# Shaping a minibinder against a putative antitoxin

The target is a putative toxin-antitoxin system antitoxin component (TIGR02293 family) from Alphaproteobacteria.

Target sequence: MTYAAIYHAPVTARIGRIREGVAATEAKDWLDLPDLGRNATLKALDLAVATFNRKVKERANLSPAESERVLGLARLVGQVEAMVRDAGGPADFDARAWLSRWLQEPLPALGHARPLDFLNTMEGQRLVSDTLAKAVSGAYA

Starting binder: SRKAEDREFKEILAPIVYLLKKLGKPKQAEEAVKEHTERMKKMSDEEFAEWLAKMYAFAGMLEQELKFRERRRRRR

Backbone model:
């Protein structure tokens, strides 16, 4: 399932994937964010690295709680891809790399906290998604 | 209403082209000019305003990318 598919999916389809549990092997591919790395990304999502690596090796599914946070991050990457596509930007824009770096930037809108610091809760991920939409759309207004 | 030629699309697209070239993406700069030029010719005034906002958002994303690259160079 691509980032674009996750972002554009109906809410009920994402809920279904959360309830089934995301395959750990698929989550591994989604969490490969340049400049952050997988371990730092897992820690930002409040996922235990050793438990995650074991589930990958065993080809197990993540729990619903783990799946919700992982899908939420994948949705943020899809949001960046959609924003670039809507602007007519290049199809090969590296949304993962861009988001990886943006997550680490202390933002005035977040009281100088990093978006990365909010990813471990779904309320925090909503805040990050809203901040992303505002930060980019207002840059030249 | 303004026609596509009257919208000064070269001036509007100049930030995108500049930033993409600075990022080492000259093919993407050429594609952006081609795509946006054709889209602008077909837009209503309302569509143009909406597109303009999206184009500036993308320019902002490119500026952040260039800033990240410069920051990493200096940290060496």
């Amino acid at each position: 399932m691509t980032y674009a598919a996750i972002y554009h999916a109906p809410v009920t389809a994402r809920i279904g994937r959360i309830r089934e549990g995301v395959a750990a092997t698929e989550a591994k591919d989604w969490l490969d964010l340049p400049d952050l790395g997988r371990n730092a990304t897992l820690k930002a999502l409040d996922l235990a690295v050793a438990t995650f690596n074991r589930k990958v090796k065993e080809r197990a599914n993540l729990s619903p709680a783990e799946s919700e946070r992982v899908l939420g991050l994948a949705r943020l990457v899809g949001q960046v891809e959609a924003m670039v596509r809507d602007a007519g930007g290049p199809a090969d824009f590296d949304a993962r790399a861009w988001l990886s770096r943006w997550l680490q930037e202390p933002l005035p809108a977040l009281g100088h906290a990093r978006p990365l610091d909010f990813l471990n809760t779904m309320e925090g991920q909503r805040l990050v998604s809203d901040t992303l939409a505002k930060a980019v759309s207002g840059a030249y207004a | 209403s303004r026609k596509a030629e009257d919208r000064e699309f070269k001036e509007i697209l100049a930030p995108i082209v500049y930033l993409l070239k600075k990022l080492g993406k000259p093919k993407q700069a050429e594609e952006a000019v081609k795509e946006h030029t054709e889209r602008m010719k077909k837009m209503s005034d309302e569509e143009f305003a909406e597109w303009l906002a999206k184009m500036y958002a993308f320019a902002g994303m490119l500026e952040q990318e260039l800033k990240f690259r410069e920051r990493r160079r200096r940290r060496r």

All structures and outcomes here are computed predictions, untested by experiment.

## Around target R101, A87 and W98

The first candidate makes the replacement E65K in binder helix 3, where E65 forms a salt bridge with target R101. In short, binding is predicted to be worse, and the starting binder remains the working design. The variant cannot be placed reliably on the target. A plausible reason is that lysine turns an attraction to arginine into a repulsion.

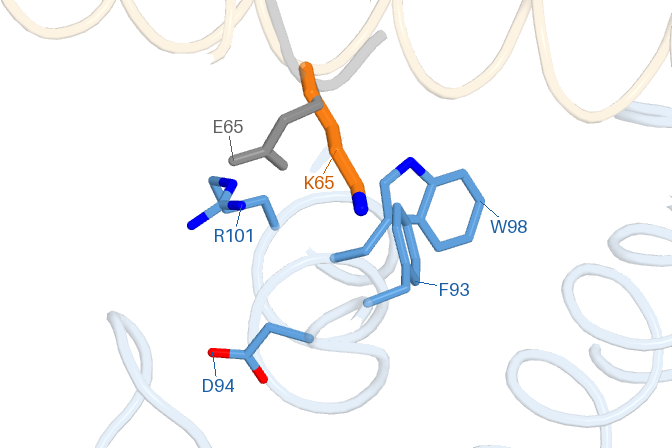
E65K laid onto the earlier pose near target W98 and R101, with the old side chain gray, the new one orange and target residues blue. Here and below, any dashes link polar atoms that lie close in one sampled model; a bond that most other predictions lack is treated as absent in the text.

A32Y changes a helix 2 alanine that has no consistent contact with the target. Predicted target engagement improves greatly, and the replacement is kept. Binder Y32 lies against target G88 and hydrogen-bonds to the backbone of target A87, while binder H36 loses its own bond to that backbone. Tyrosine probably spans a gap that alanine leaves empty.

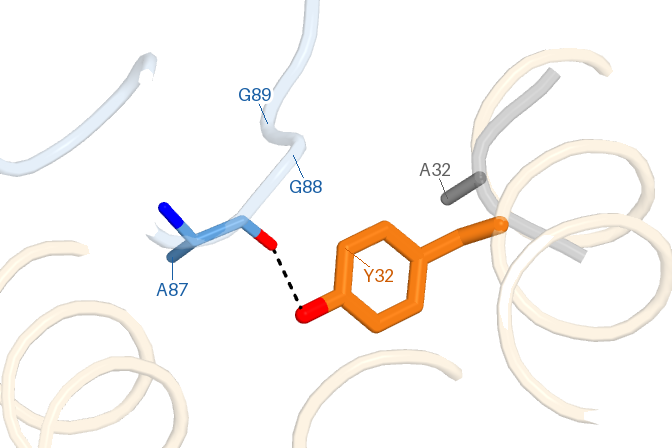
A32Y beside target A87, G88 and G89.

F68D replaces a helix 3 ring that rests on target R101. The variant is predicted to associate far less readily than the working design and is dropped. Binder D68 gains a salt bridge to that arginine but sits near the negative target E105, and binder R72 loses its bridge to target D35. An uncharged ring seems to suit this patch of mixed charge better.

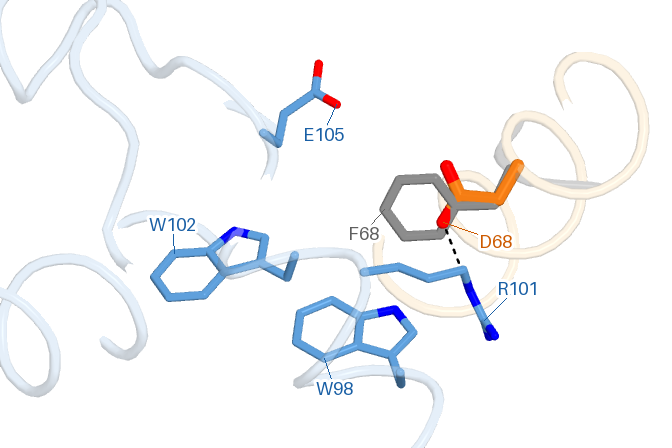
F68D among target W98, R101, W102 and E105.

The next candidate pairs H36Q in helix 2 with Q64I in helix 3. The histidine contacts target G88, and binder Q64 contacts target W98. Together the replacements leave a stronger predicted binder, and both carry forward. Binder Q36 only grazes target A87 and G88, while binder I64 keeps the tryptophan contact. A nonpolar side chain may suit that ring better, although neither replacement is tested alone.

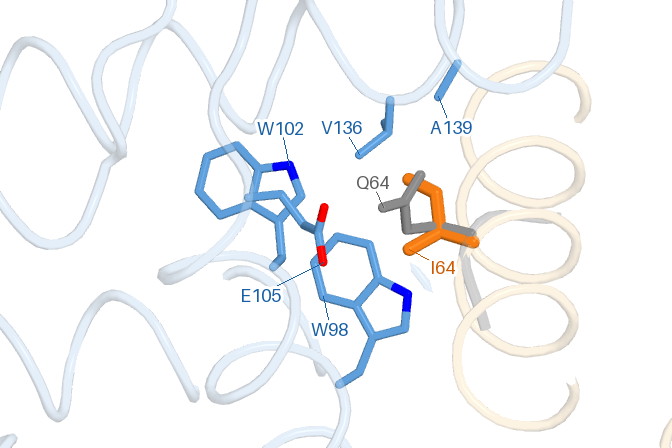
Q64I with target W98, W102 and V136.

## Near target P90, D92 and Y140

K25N alters a binder loop lysine in light contact with target D92. It is predicted to be binding-neutral and is not adopted. The asparagine has no lasting contact, which suggests that the lysine contributes little in this design.

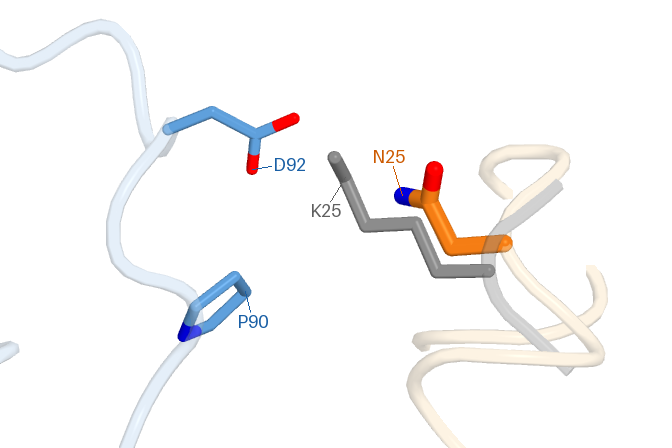
K25N near target P90 and D92.

I12M and L20V both lie in helix 1, where the old residues brush target Y140 and P90, respectively. Introduced together, they severely compromise predicted affinity and are discarded. Neither new side chain holds a contact, and binder P15 loses its packing against target Y140. The original residues may help position helix 1, but their separate roles are unresolved.

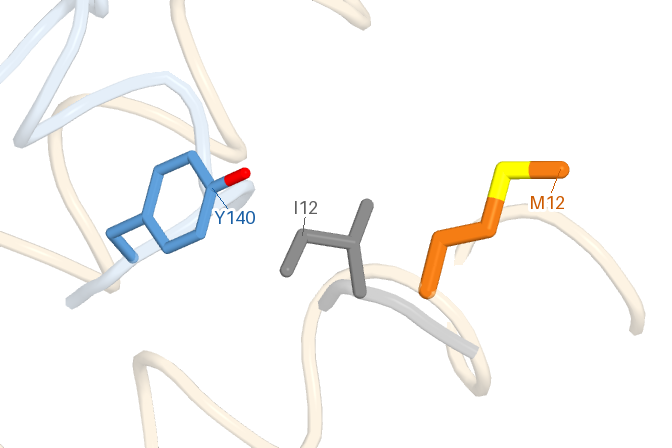
I12M with target Y140.

Q36H restores the helix 2 histidine, alongside A59K in helix 3. Binder Q36 skims target A87 and G88, while binder A59 sits against target Y140. The short version is much worse predicted binding, so the working design stands. The histidine regains its hydrogen bond to the target A87 backbone, but the lysine finds no stable partner, and binder P15 again loses target Y140. A long, charged side chain may fit poorly in alanine's place, though the pair does not isolate that effect.

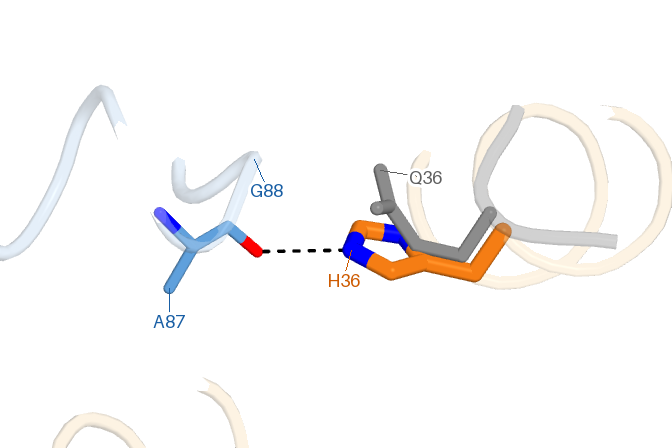
Q36H beside target A87 and G88.

## Along binder helix 3

E63M and E65I remove two negative charges. Binder E63 lightly touches target A139 and Y140, and binder E65 pairs with target R101. Predicted engagement is sharply reduced, and neither is kept. No dependable bound arrangement emerges, so the new contacts are unknown. Loss of the salt bridge would fit both this result and E65K, although E63M may contribute.

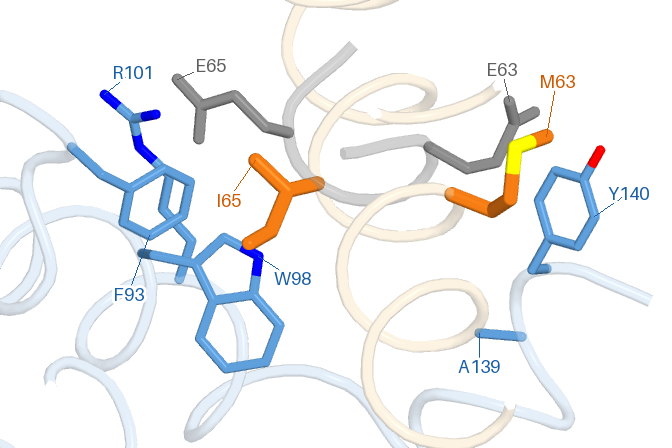
E65I and E63M laid onto the earlier pose near target R101, A139 and Y140.

W51F shrinks a ring that makes only glancing contact with target D86 and A87. This variant is predicted to associate more readily and becomes the working design. Binder F51 settles against target A87, perhaps because the smaller ring fits more easily at the end of that target helix.

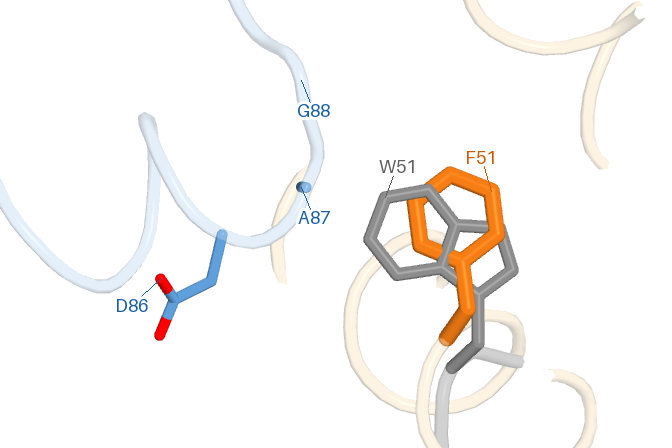
W51F beside target D86, A87 and G88.

Y56M comes with M61E. Binder Y56 grazes target V136, whereas binder M61 nestles among target M83, V84, F93, W98 and V136, with a backbone hydrogen bond to the tryptophan. The pair leaves a far weaker predicted binder and is rejected. The binder takes a different pose, in which neither new residue holds a contact. The cost of burying glutamate in a hydrophobic pocket is the likeliest explanation, but Y56M cannot be excluded.

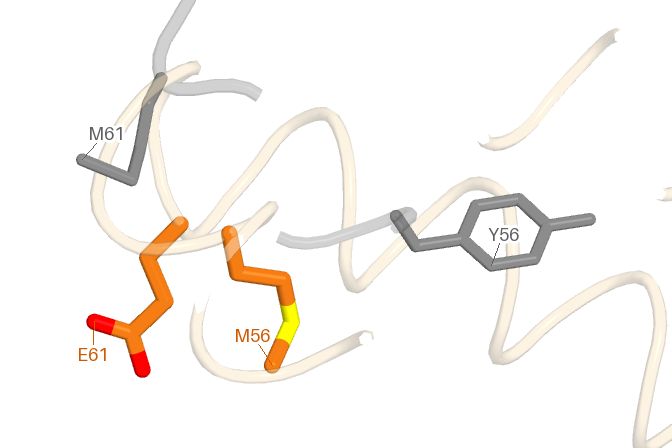
M61E and Y56M, with the earlier binder laid onto the variant's pose.

F58L replaces a ring that covers target V84, A87, G89 and P90. It is a predicted loss for binding, so phenylalanine stays. Leucine misses target P90, and binder F51 loses target A87. New contacts from binder Q28 to target D92 and from binder L62 to target F93 apparently do not compensate. The broader ring probably spans this surface better.

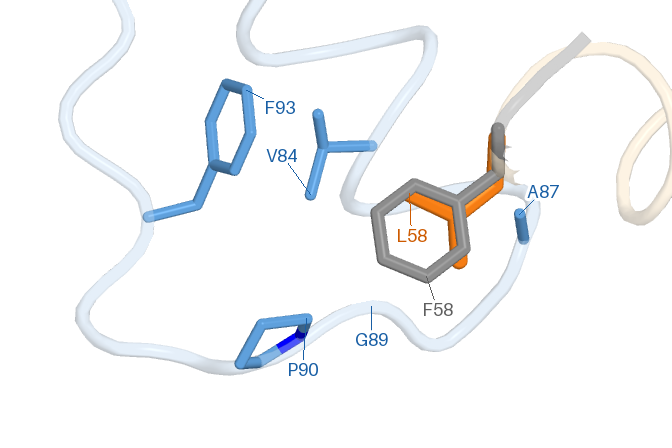
F58L with target V84, A87, G89, P90 and F93.

Y56H changes only the tyrosine that brushes target V136. Introduced into the binder, it conserves predicted affinity, and the working design is unchanged. Histidine makes the same faint contact, while binder K54 gains a salt bridge to target D86 without evident benefit. Either ring seems acceptable here.

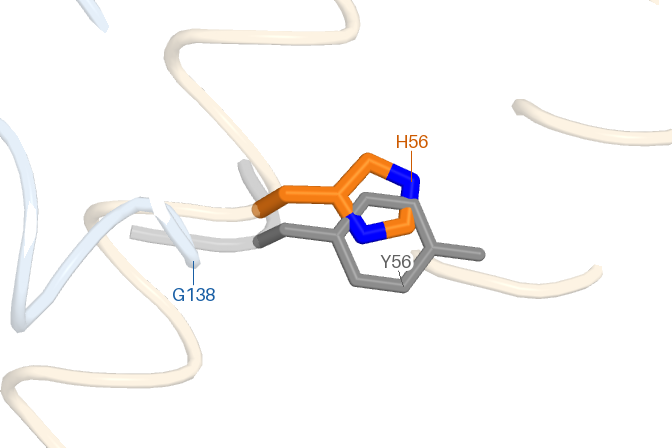
Y56H near target G138.

R72A removes an arginine that forms a salt bridge with target D35 but also lies near the positive target R101. In brief, no change in binding is predicted, and the arginine stays. Alanine makes no persistent contact, so the lost attraction and the relieved repulsion may roughly cancel.

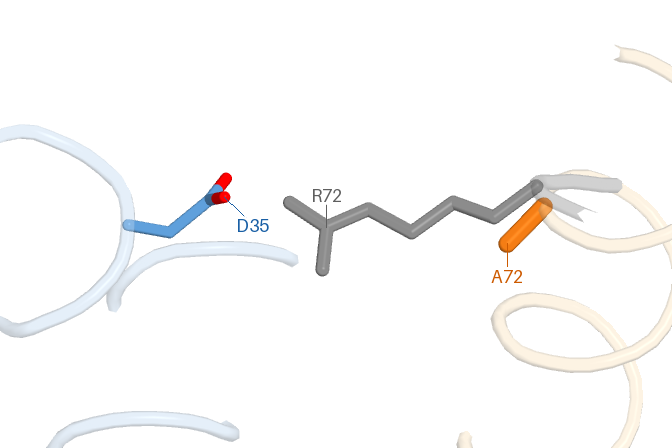
R72A with target D35.

F51Y and G60Y introduce two tyrosines. Binder F51 rests on target A87, and binder G60 just reaches target V136. Predicted engagement is reduced relative to the working design, and the pair is set aside. Binder Y60 hydrogen-bonds to target W102 and lies against target A135 and V136. However, binder M61 loses target V136, and binder Y51 only skims target D86 and A87. The added contacts may come at the expense of more useful packing, with neither tyrosine singled out.

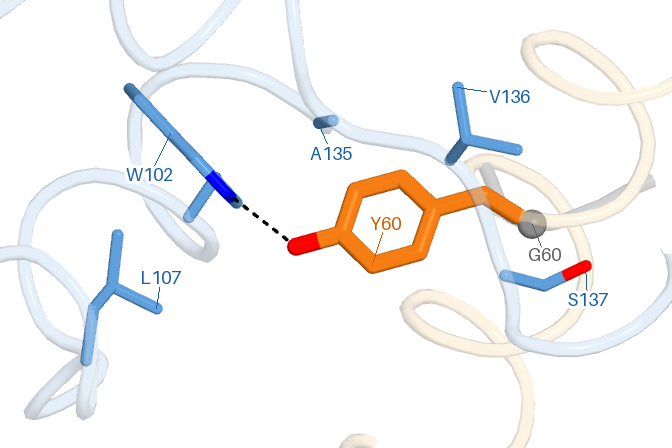
G60Y among target W102, A135 and V136.

Y56H now accompanies M61I. Binder Y56 lightly touches target V136, and binder M61 occupies the hydrophobic pocket. The variant is predicted to associate more readily, and both replacements are kept. The new residues retain their predecessors' contacts, while binder Y32 adds packing against target A87. Since Y56H alone makes little difference, M61I probably supplies the gain. The contacts hardly explain why, though the less flexible isoleucine may fit more snugly.

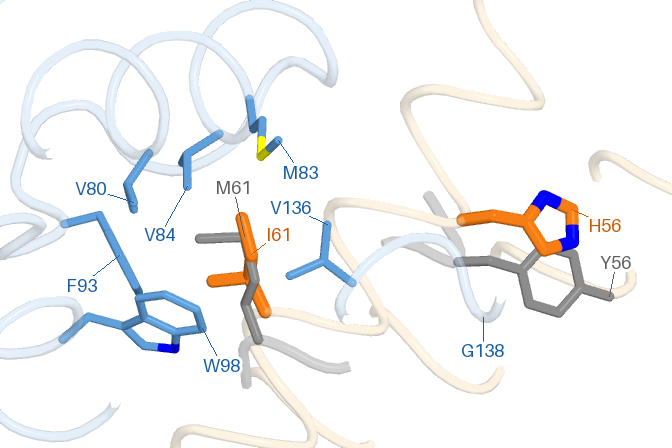
M61I and Y56H with target M83, V84, F93, W98 and V136.

## The binder loop facing target D92

K25M replaces the loop lysine, which now forms a salt bridge with target D92. It leaves an about equally good predicted binder and is not carried forward. Methionine rests on target P90, binder Q28 hydrogen-bonds to target D92, and binder L62 meets target F93. Meanwhile, binder R39 loses its hydrogen bond to the target D86 backbone. The gains and losses plausibly balance.

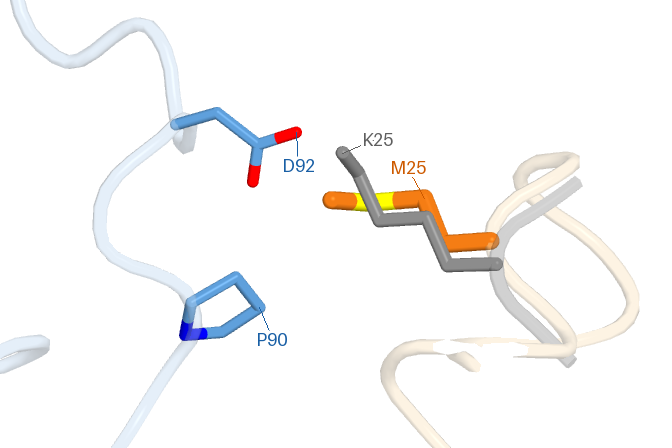
K25M beside target P90 and D92.

## The whole interface

The best design carries A32Y, H36Q, W51F, Y56H, M61I and Q64I. It is predicted to bind far better than the starting binder, and its interface is modelled with confidence.

Final sequence: SRKAEDREFKEILAPIVYLLKKLGKPKQAEEYVKEQTERMKKMSDEEFAEFLAKMHAFAGILEIELKFRERRRRRR

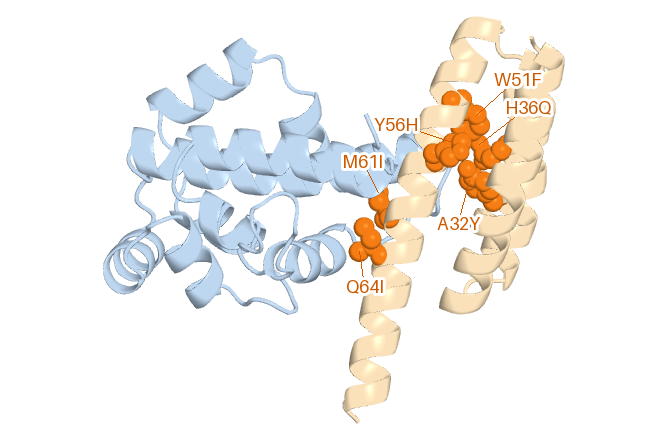
The final complex, with the target pale blue, the binder pale orange and side chains that differ from the start as orange spheres.

The predictions favor a nonpolar center, with isoleucine at binder position 61 in the pocket lined by target M83, V84, F93, W98 and V136. Binder I64, adopted together with Q36, also covers the tryptophan. Along target A87 to P90, they favor aromatic binder residues: Y32 for packing and a hydrogen bond to the backbone, F51 over tryptophan, and F58 over leucine. At target R101, they favor binder E65 for its negative charge and binder F68 for its uncharged ring.

Binder positions 25 and 72 tolerate the replacements tried, and position 56 accepts tyrosine or histidine. The predictions argue against lysine at binder position 65 and aspartate at 68. With less certainty, because the evidence comes from paired replacements, they also discourage charge at binder positions 59 and 61, tyrosines at 51 and 60, and disturbing binder I12 and L20.